Antibody Fv designs against a Methylorubrum populi DUF6894 family protein

The surface that the binder covered on this DUF6894 family protein from Methylorubrum populi consisted of a loop near the N terminus, neighbouring strands and a short stretch of helix. The binder was an antibody Fv with a heavy chain (HC) and a light chain (LC), each numbered sequentially. All structures and binding outcomes here were computed, and none was measured.

Target sequence: MPRYFFDIHDGISVLDNHGRYLKDICEAKSDAMRIASIYATKPEMIGLSGGAIVINIRSADGSEVATVRLIFTIDDNPLQILP

Starting Fv: VH: QVQLQQSDAELVKPGASVKISCKASGYNFTNHLMHWVKQKPEQGLEWIGYINPGNGNAKYNEKFKGKATLTADKSSSTAYMQLNSLTSEDSAVYFCKMGSVAYWGQGTTLTVSS VL: DIVMTQSQKFMSTSLGNRVSVTCKASQNLNFFLAWFQQKPGQSPKTLIYSASRRFSGVPDRFTGSGSGTDFTLTINNVQSEDLAEYFCQQYESTPLTFGGGTKLEIK

Modelled complex:
Amino acid sequence: MPRYFFDIHDGISVLDNHGRYLKDICEAKSDAMRIASIYATKPEMIGLSGGAIVINIRSADGSEVATVRLIFTIDDNPLQILP
Amino acid sequence: QVQLQQSDAELVKPGASVKISCKASGYNFTNHLMHWVKQKPEQGLEWIGYINPGNGNAKYNEKFKGKATLTADKSSSTAYMQLNSLTSEDSAVYFCKMGSVAYWGQGTTLTVSS
Amino acid sequence: DIVMTQSQKFMSTSLGNRVSVTCKASQNLNFFLAWFQQKPGQSPKTLIYSASRRFSGVPDRFTGSGSGTDFTLTINNVQSEDLAEYFCQQYESTPLTFGGGTKLEIK
Repeated sequence: MPRYFFDIHDGISVLDNHGRYLKDICEAKSDAMRIASIYATKPEMIGLSGGAIVINIRSADGSEVATVRLIFTIDDNPLQILP
Repeated sequence: QVQLQQSDAELVKPGASVKISCKASGYNFTNHLMHWVKQKPEQGLEWIGYINPGNGNAKYNEKFKGKATLTADKSSSTAYMQLNSLTSEDSAVYFCKMGSVAYWGQGTTLTVSS
Repeated sequence: DIVMTQSQKFMSTSLGNRVSVTCKASQNLNFFLAWFQQKPGQSPKTLIYSASRRFSGVPDRFTGSGSGTDFTLTINNVQSEDLAEYFCQQYESTPLTFGGGTKLEIK
């Protein structure tokens, strides 16, 4: 099974030195989305109005084979106030 | 506490090569890309490239391909940038930087004197 | 390459004032924008990353805002030690690119 590495980038990047053995790139992309969604729920990983989590998928030869971006916004809903 | 200690200033002649070092401490060296940045007075900041210290792979700004070579030594937690075929255009301050935005080295001044 | 534009090269202010430094990108960065402070003779110091998050040890009078292509660094209650040059940097894609800088003077 191919081995894939999942680097997390949000400004303070962490490189994956362990990796995971997965069936194919499709499974790796699904795994990256799961990782990104977990990080998006952590307050220390996002700003007040939103954020972005980027997972770079590397293959065993070190090449970057895919990038998964989870981008989200948090909008406050104001009270309806007429002038 | 994260520190990036760069090698001393260099005065070199045109056509020579130089190798600038950046010794990392206070974090796991292989957990972060090491970036290199050039700063010239009045011309601002230019990204040179990065090295992945875990696997040795580098990525370069196209402008610096053939000029710069990035390497890393895991056993000494030290990143290196070699600059070849030096000209006066290479006179600048060069910084190493942990990751895209984090900690900066103190800078290494390179002067190429004809 | 993504072009980063800081239209104000120089700004002057007084102690205690609020000042805003702007940065414009030629392409959508989402939130991948950082602000750096560089004092004369020193290396840059990271102030803001992810458009609005303060780096460790940065005073809360520094705030970042914006997303996409338009970003602002706001310095509230300007102090004498804020005399510096301020740069934006995008890290959405390689090559990483920097704004031309804004020099802040305290009169």

In the starting model, HC T30, N31, H32 and L33 of CDR-H1 ran along target S13 to N17, while CDR-H3 reached target G11. LC CDR-L1 lay against the strands bearing target G50 to V54 and I71, and the CDR-L2 region met target D10, I12, E44 and M45. Each design was built from the current lead, initially this Fv, and compared with it.

The HC Y50F/P53A design was predicted to bind neither more strongly nor more weakly than the current lead. In CDR-H2, HC Y50 had only grazed target E64, and HC P53 had only grazed target L15. Neither replacement held a steady contact, so the hydroxyl and the proline ring appeared to have contributed little. The edits were not kept.

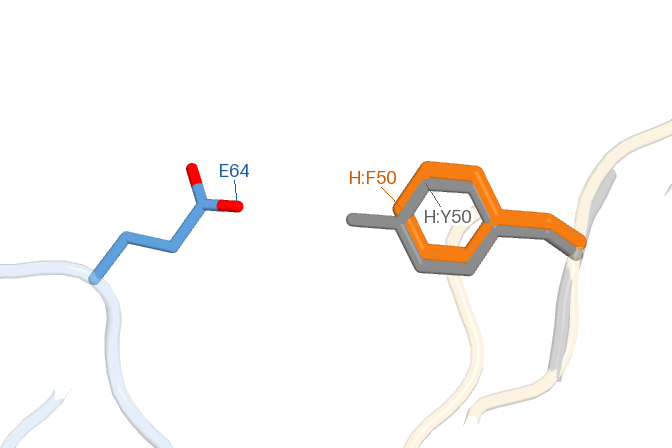
HC Y50F beside target E64, with the old side chain in gray, the new one in orange and target residues in blue. Only one of the repeated predictions is pictured each time, with dashes for its possible hydrogen bonds; some don't hold up in repeat predictions, and the text doesn't count them.

With LC Y49W, the Fv was expected to associate with the target about as readily as before. This framework tyrosine had rested on target I12, whereas the larger tryptophan rested on target D10. HC H32 and S100 gained hydrogen bonds to the target loop backbone, but LC S50 lost its bond to target D10 and LC F55 left target I12. The changes may have cancelled out, and the lead stood.

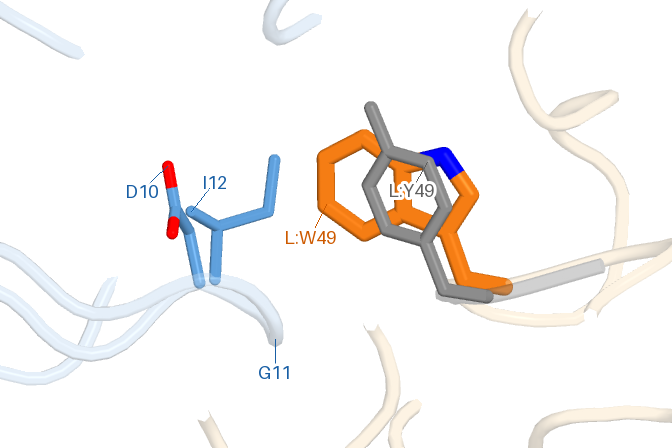
LC Y49W with target D10, G11 and I12.

The LC F32S/S50Y edits were predicted to leave the Fv about as able to bind. Serine at LC 32 gave up the phenylalanine's packing against target A52 and V54. Tyrosine at LC 50 traded a hydrogen bond to the target D10 backbone for one to target A52, and lay against target D10, M45, G51 and A52. One ring plausibly compensated for the other. Neither edit was retained.

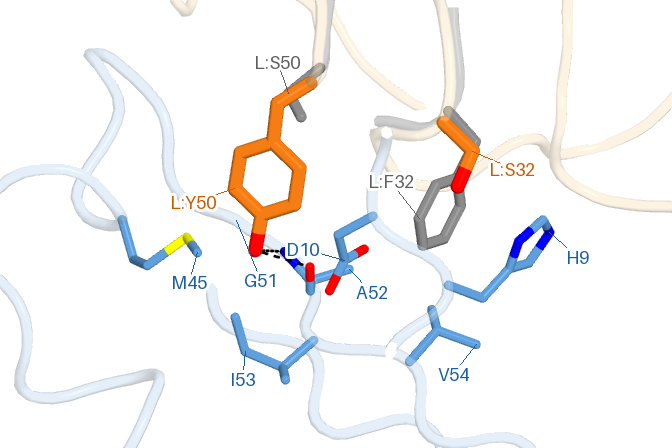
LC F32S/S50Y with target H9, D10, M45 and G51 to V54.

HC T30S/N52F appeared unfavorable to binding in the prediction. HC T30 had hydrogen bonded to target N17, and HC N52 had sat lightly against target L15 and R58. The variant could not be placed reliably on the target. Serine preserves a hydroxyl, which makes the bulky phenylalanine a plausible cause, but the edits were not separated. Both were dropped.

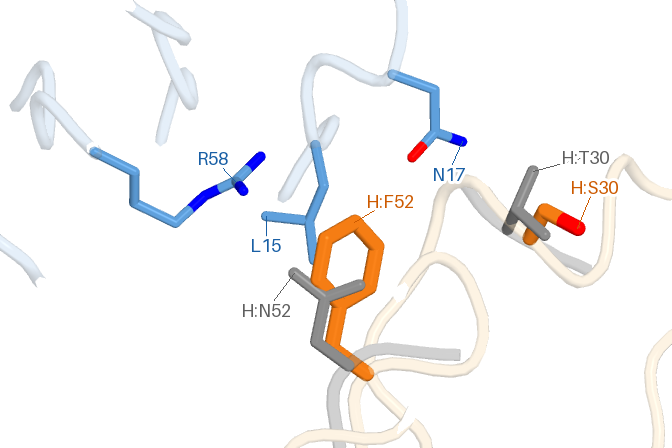
HC T30S/N52F with target L15, N17 and R58.

The HC L33I design was modelled as a weaker binder than the current lead. The CDR-H1 leucine had packed against target L15, and with isoleucine no dependable binding arrangement emerged. The two are equally large and hydrophobic, but isoleucine branches next to the backbone, so side-chain shape probably mattered here. Leucine stayed.

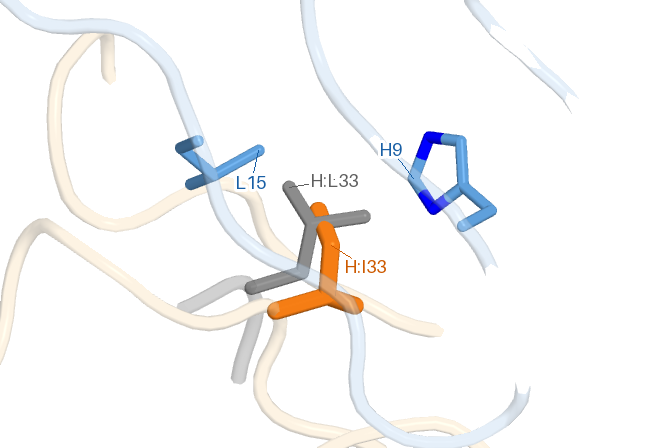
HC L33I with target H9 and L15.

The HC V101A/A102G variant was predicted to associate more readily than the current lead. In CDR-H3, HC A101 kept the valine's packing on target G11 and added a hydrogen bond between their backbones. HC S100 gained such a bond too, and HC G102 brushed target G11, where the alanine had made no steady contact. Glycine leaves its backbone exposed, and smaller side chains probably let CDR-H3 approach it more closely. The pair became part of the current lead.

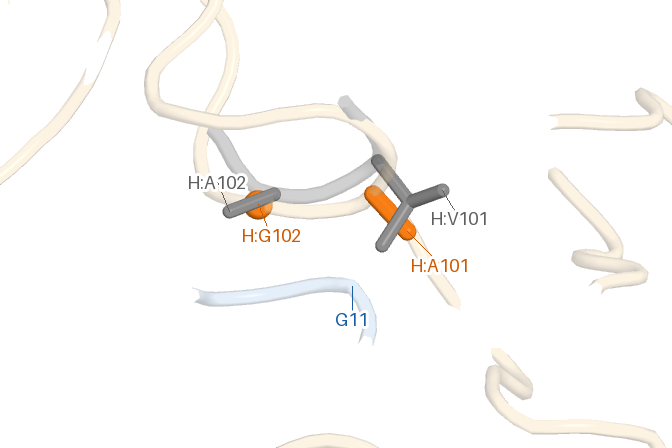
HC V101A/A102G with target G11.

HC G99D was expected to leave the Fv far better able to bind. The CDR-H3 glycine had scarcely reached target G11 and I12. Aspartate packed against target I12 and S13 and hydrogen bonded to both the backbone and side chain of the serine. A short carboxylate is well suited to accepting bonds from a backbone NH and a nearby hydroxyl, which likely anchored the loop.

Around it, HC M98 gained packing on target I12 and LC Y49 on target D10. LC R53 lost its bond to the target E44 backbone and formed a salt bridge with target D10, while LC F31 left target S49. The edit was carried forward.

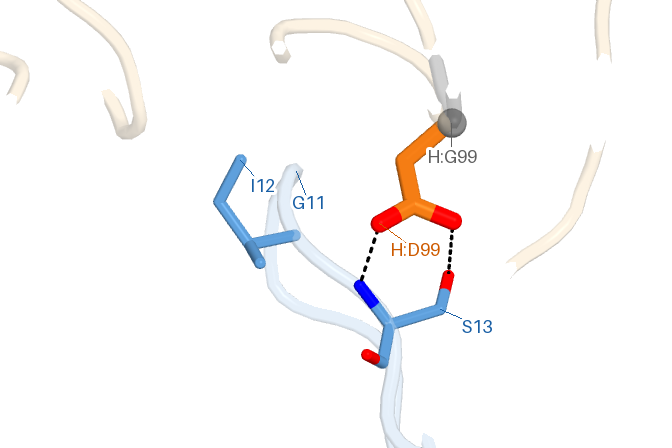
HC G99D with target G11, I12 and S13.

In the model, LC Y49L/Y91R was strongly unfavorable to binding. LC Y49 had covered target D10 and I12, while LC Y91 in CDR-L3 had packed on target D10 and G11 and hydrogen bonded to the D10 backbone. Leucine only skimmed target G11, and arginine found no steady partner despite the nearby acid. HC S100 shifted from its backbone bond with target G11 toward target I12 and S13, and HC M98 and D99 lost target I12. The tyrosines seemed to have jointly held the loop in place, and both were retained.

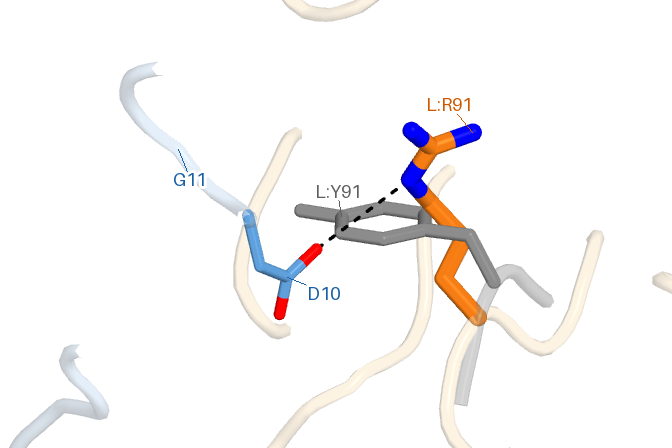
LC Y91R with target D10 and G11.

The HC N31S/LC F31Y design was predicted to be about as strong a binder as the current lead. HC S31 lost the asparagine's hydrogen bond to target N17 but kept the backbone bond with target L15, which needs no particular side chain. LC Y31 lay over target G50 and G51 as phenylalanine had, consistent with either flat ring suiting that surface. The lead was unchanged.

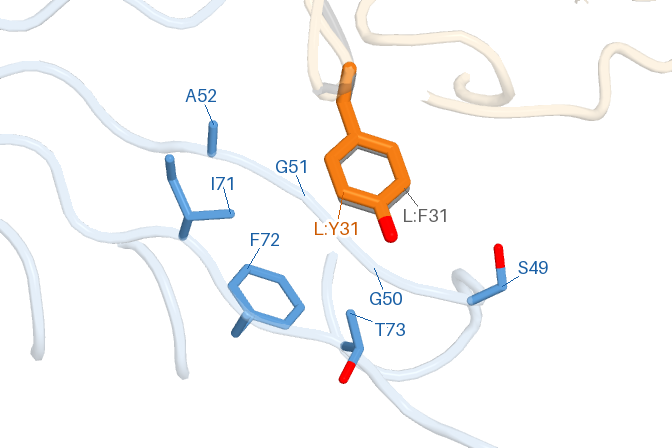
LC F31Y with target S49 to A52 and I71 to T73.

With HC T30W/A101F, the Fv was expected to associate far less readily. Large rings replaced the threonine that bonded to target N17 and the alanine that sat against target G11, and the modelling settled on no trustworthy complex. Crowding at the close backbone approach to target G11 was a reasonable explanation, although the tryptophan could also have been responsible. The edits were discarded.

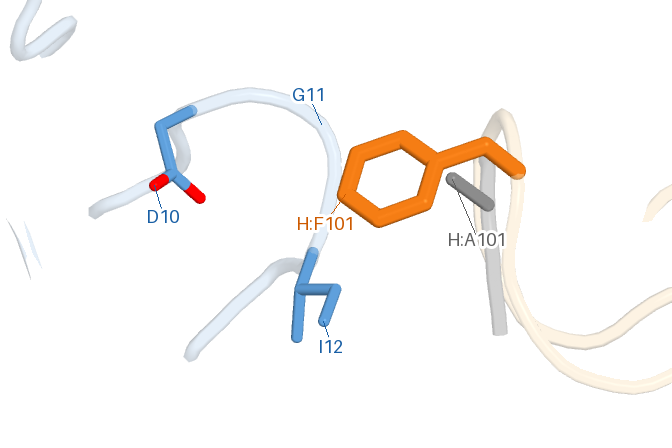
HC A101F with target D10, G11 and I12.

HC D99S/A101V was predicted to leave the Fv much less able to bind. HC S99 still hydrogen bonded to target S13 and touched target I12, but no longer packed on the serine. HC V101 kept the alanine's contacts with target G11. Across the interface, LC Y49 and Y91 lost their contacts with target D10. Losing the carboxylate, adding bulk, or both may have shifted the loop, even with the local hydrogen bonds intact. The lead stood.

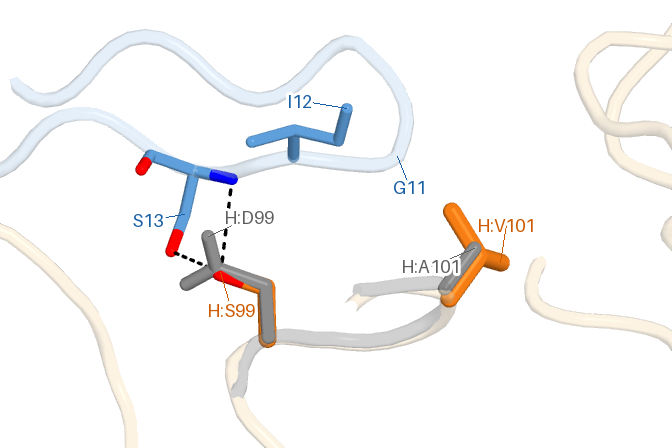
HC D99S/A101V with target G11, I12 and S13.

HC N52R/D99R came out as strongly unfavorable to predicted binding. No reliable complex was obtained, so the new contacts were unknown. At HC 99, a long cation replaced the short acceptor that had engaged target S13. At HC 52, arginine brought positive charge to a site near target R58. Either could have disrupted binding, and neither was kept.

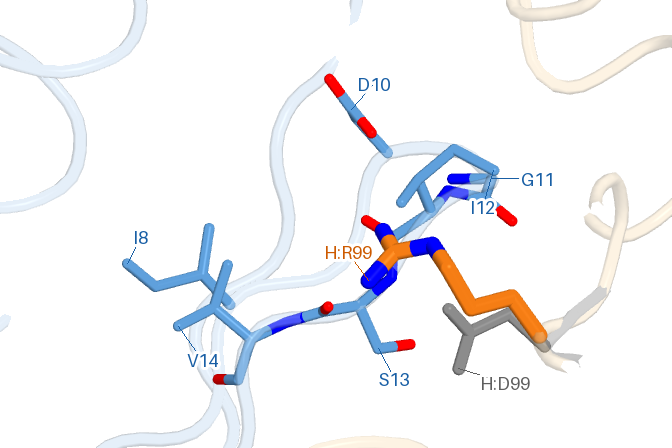
HC D99R, laid onto the earlier design's pose, with target I8 and D10 to V14.

The HC N55T/LC T94D design was modelled as a stronger binder than the current lead. In CDR-H2, HC N55 had lightly touched target R58 and G62, and threonine brushed only the arginine. LC 94 in CDR-L3 made no steady target contact before or after. These contacts did not explain the gain, and neither edit could be credited alone. Both entered the current lead.

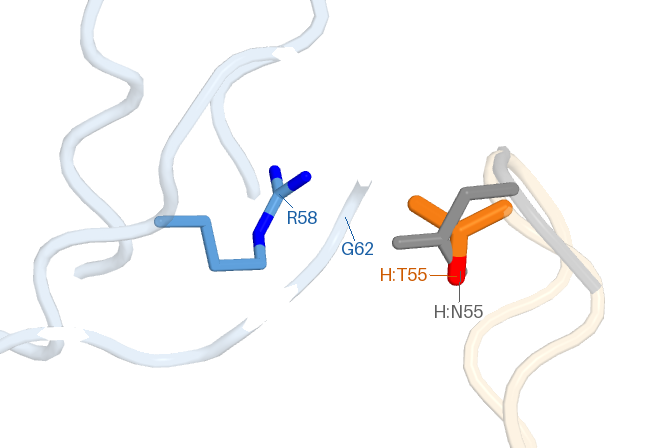
HC N55T with target R58 and G62.

The HC L33K/LC F55M variant was predicted to associate much less readily. HC K33 kept the packing on target L15 and also reached target H9, while LC M55 barely met target I12, which the phenylalanine had covered. LC R53 regained its bond to target E44, but HC K59 lost a salt bridge with target E64, HC M98 left target I12 and HC S100 stopped packing on target G11. A charge beside target L15 and thinner cover on target I12 were both plausible costs. The edits were dropped.

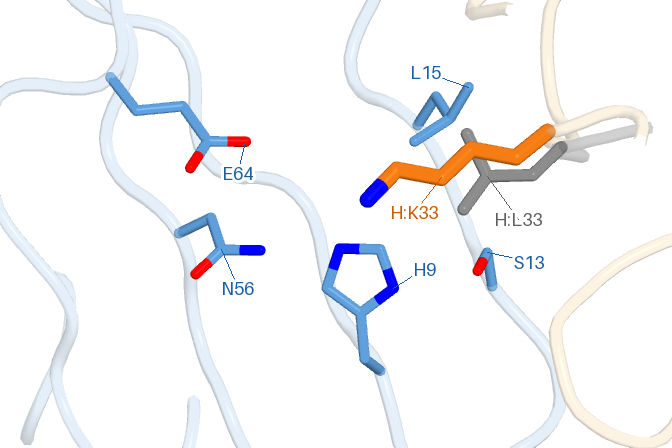
HC L33K with target H9, S13, L15, N56 and E64.

HC S100Y was expected to leave the Fv roughly as able to bind. Tyrosine preserved the serine's backbone bond and packing with target G11 and extended to target H9. HC L33 also gained contact with target H9, while HC M98 lost target I12. This position evidently had room for a ring, with no clear net benefit, and serine stayed.

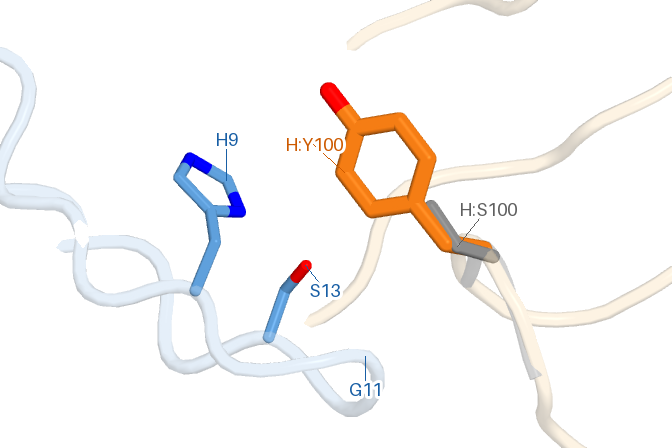
HC S100Y with target H9, G11 and S13.

The prediction found HC T55N/D99N highly unfavorable to binding. The restored HC N55 again grazed target R58 and G62. HC N99 packed on target I12 and S13 but made none of the aspartate's hydrogen bonds. Packing also disappeared between HC M98 and target I12, HC S100 and target G11, and LC Y49 and target D10. Asparagine has nearly the shape of aspartate, which pointed to a need for the carboxylate, though the reversion at HC 55 may have contributed. The lead was kept.

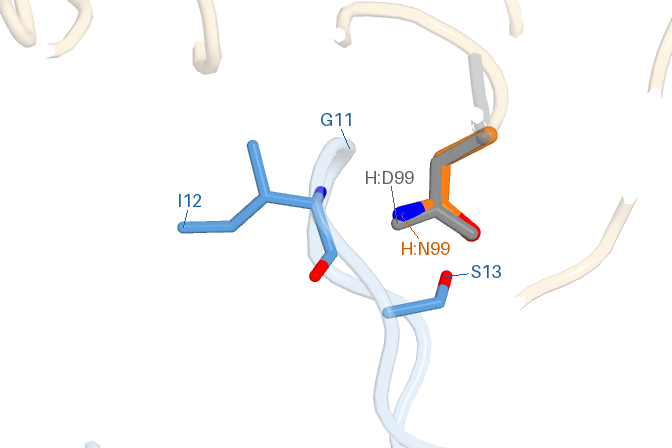
HC D99N with target G11, I12 and S13.

The HC N52W/LC N30I design was predicted to be a far weaker binder. Tryptophan packed against target L15 and R58, where HC N52 had only skimmed those residues and target D7. LC I30 touched target I71 as the asparagine had. HC N57 lost its hydrogen bond to the target G62 backbone, and HC M98 left target I12. The large ring may have displaced CDR-H2, although its effect was not isolated. Neither edit was adopted.

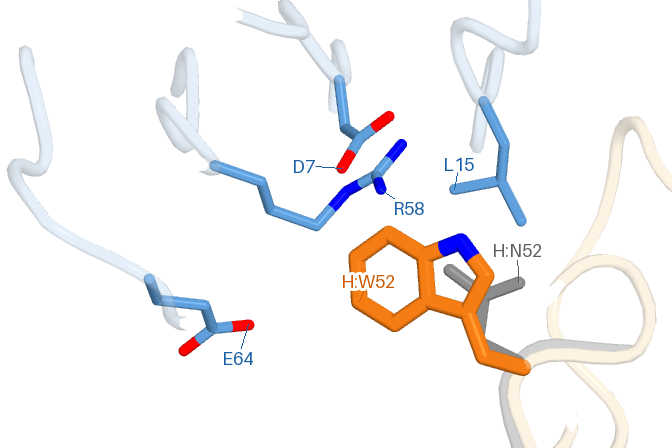
HC N52W with target D7, L15, R58 and E64.

The best design overall carried HC N55T/G99D/V101A/A102G and LC T94D. It had a confidently modelled interface and was predicted to bind far better than the starting Fv.

Final Fv: VH: QVQLQQSDAELVKPGASVKISCKASGYNFTNHLMHWVKQKPEQGLEWIGYINPGTGNAKYNEKFKGKATLTADKSSSTAYMQLNSLTSEDSAVYFCKMDSAGYWGQGTTLTVSS VL: DIVMTQSQKFMSTSLGNRVSVTCKASQNLNFFLAWFQQKPGQSPKTLIYSASRRFSGVPDRFTGSGSGTDFTLTINNVQSEDLAEYFCQQYESDPLTFGGGTKLEIK

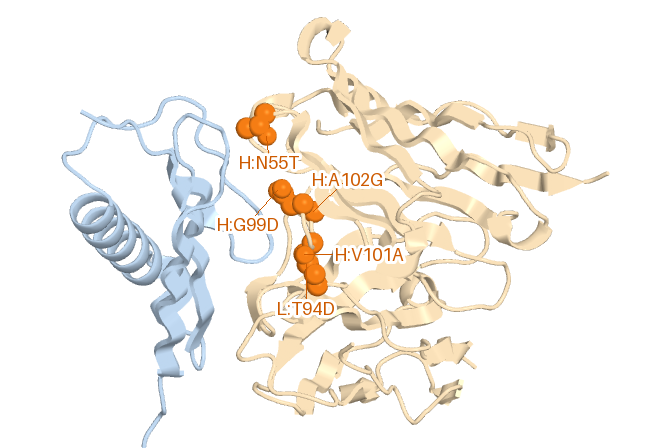
The whole final complex, with the target in pale blue, the binder in pale orange and side chains that differ from the start as orange spheres.

Overall, the predictions favored a close grip on the target loop from D10 to N17. The clearest preference was for aspartate at HC 99, bonded to target S13. Small residues at HC 101 and 102 accompanied backbone pairing with target G11, while HC 100 accepted serine or tyrosine. Leucine was preferred at HC 33 against target L15, beside the hydrogen bonds from HC T30 and N31. The models also favored aromatic residues at LC 49, 55 and 91 around target D10 to I12, supported by the LC R53 salt bridge to target D10. Either phenylalanine or tyrosine served at LC 31, and HC T55 with LC D94 helped for unclear reasons.

The predictions argued against isoleucine at HC 33. They also disfavored replacing HC D99, enlarging HC 52 or 101, placing lysine at HC 33 and removing the LC rings around the target loop, although those edits were all tested in pairs. Added contacts at an edited position did not ensure a predicted gain when the grip on that loop loosened elsewhere.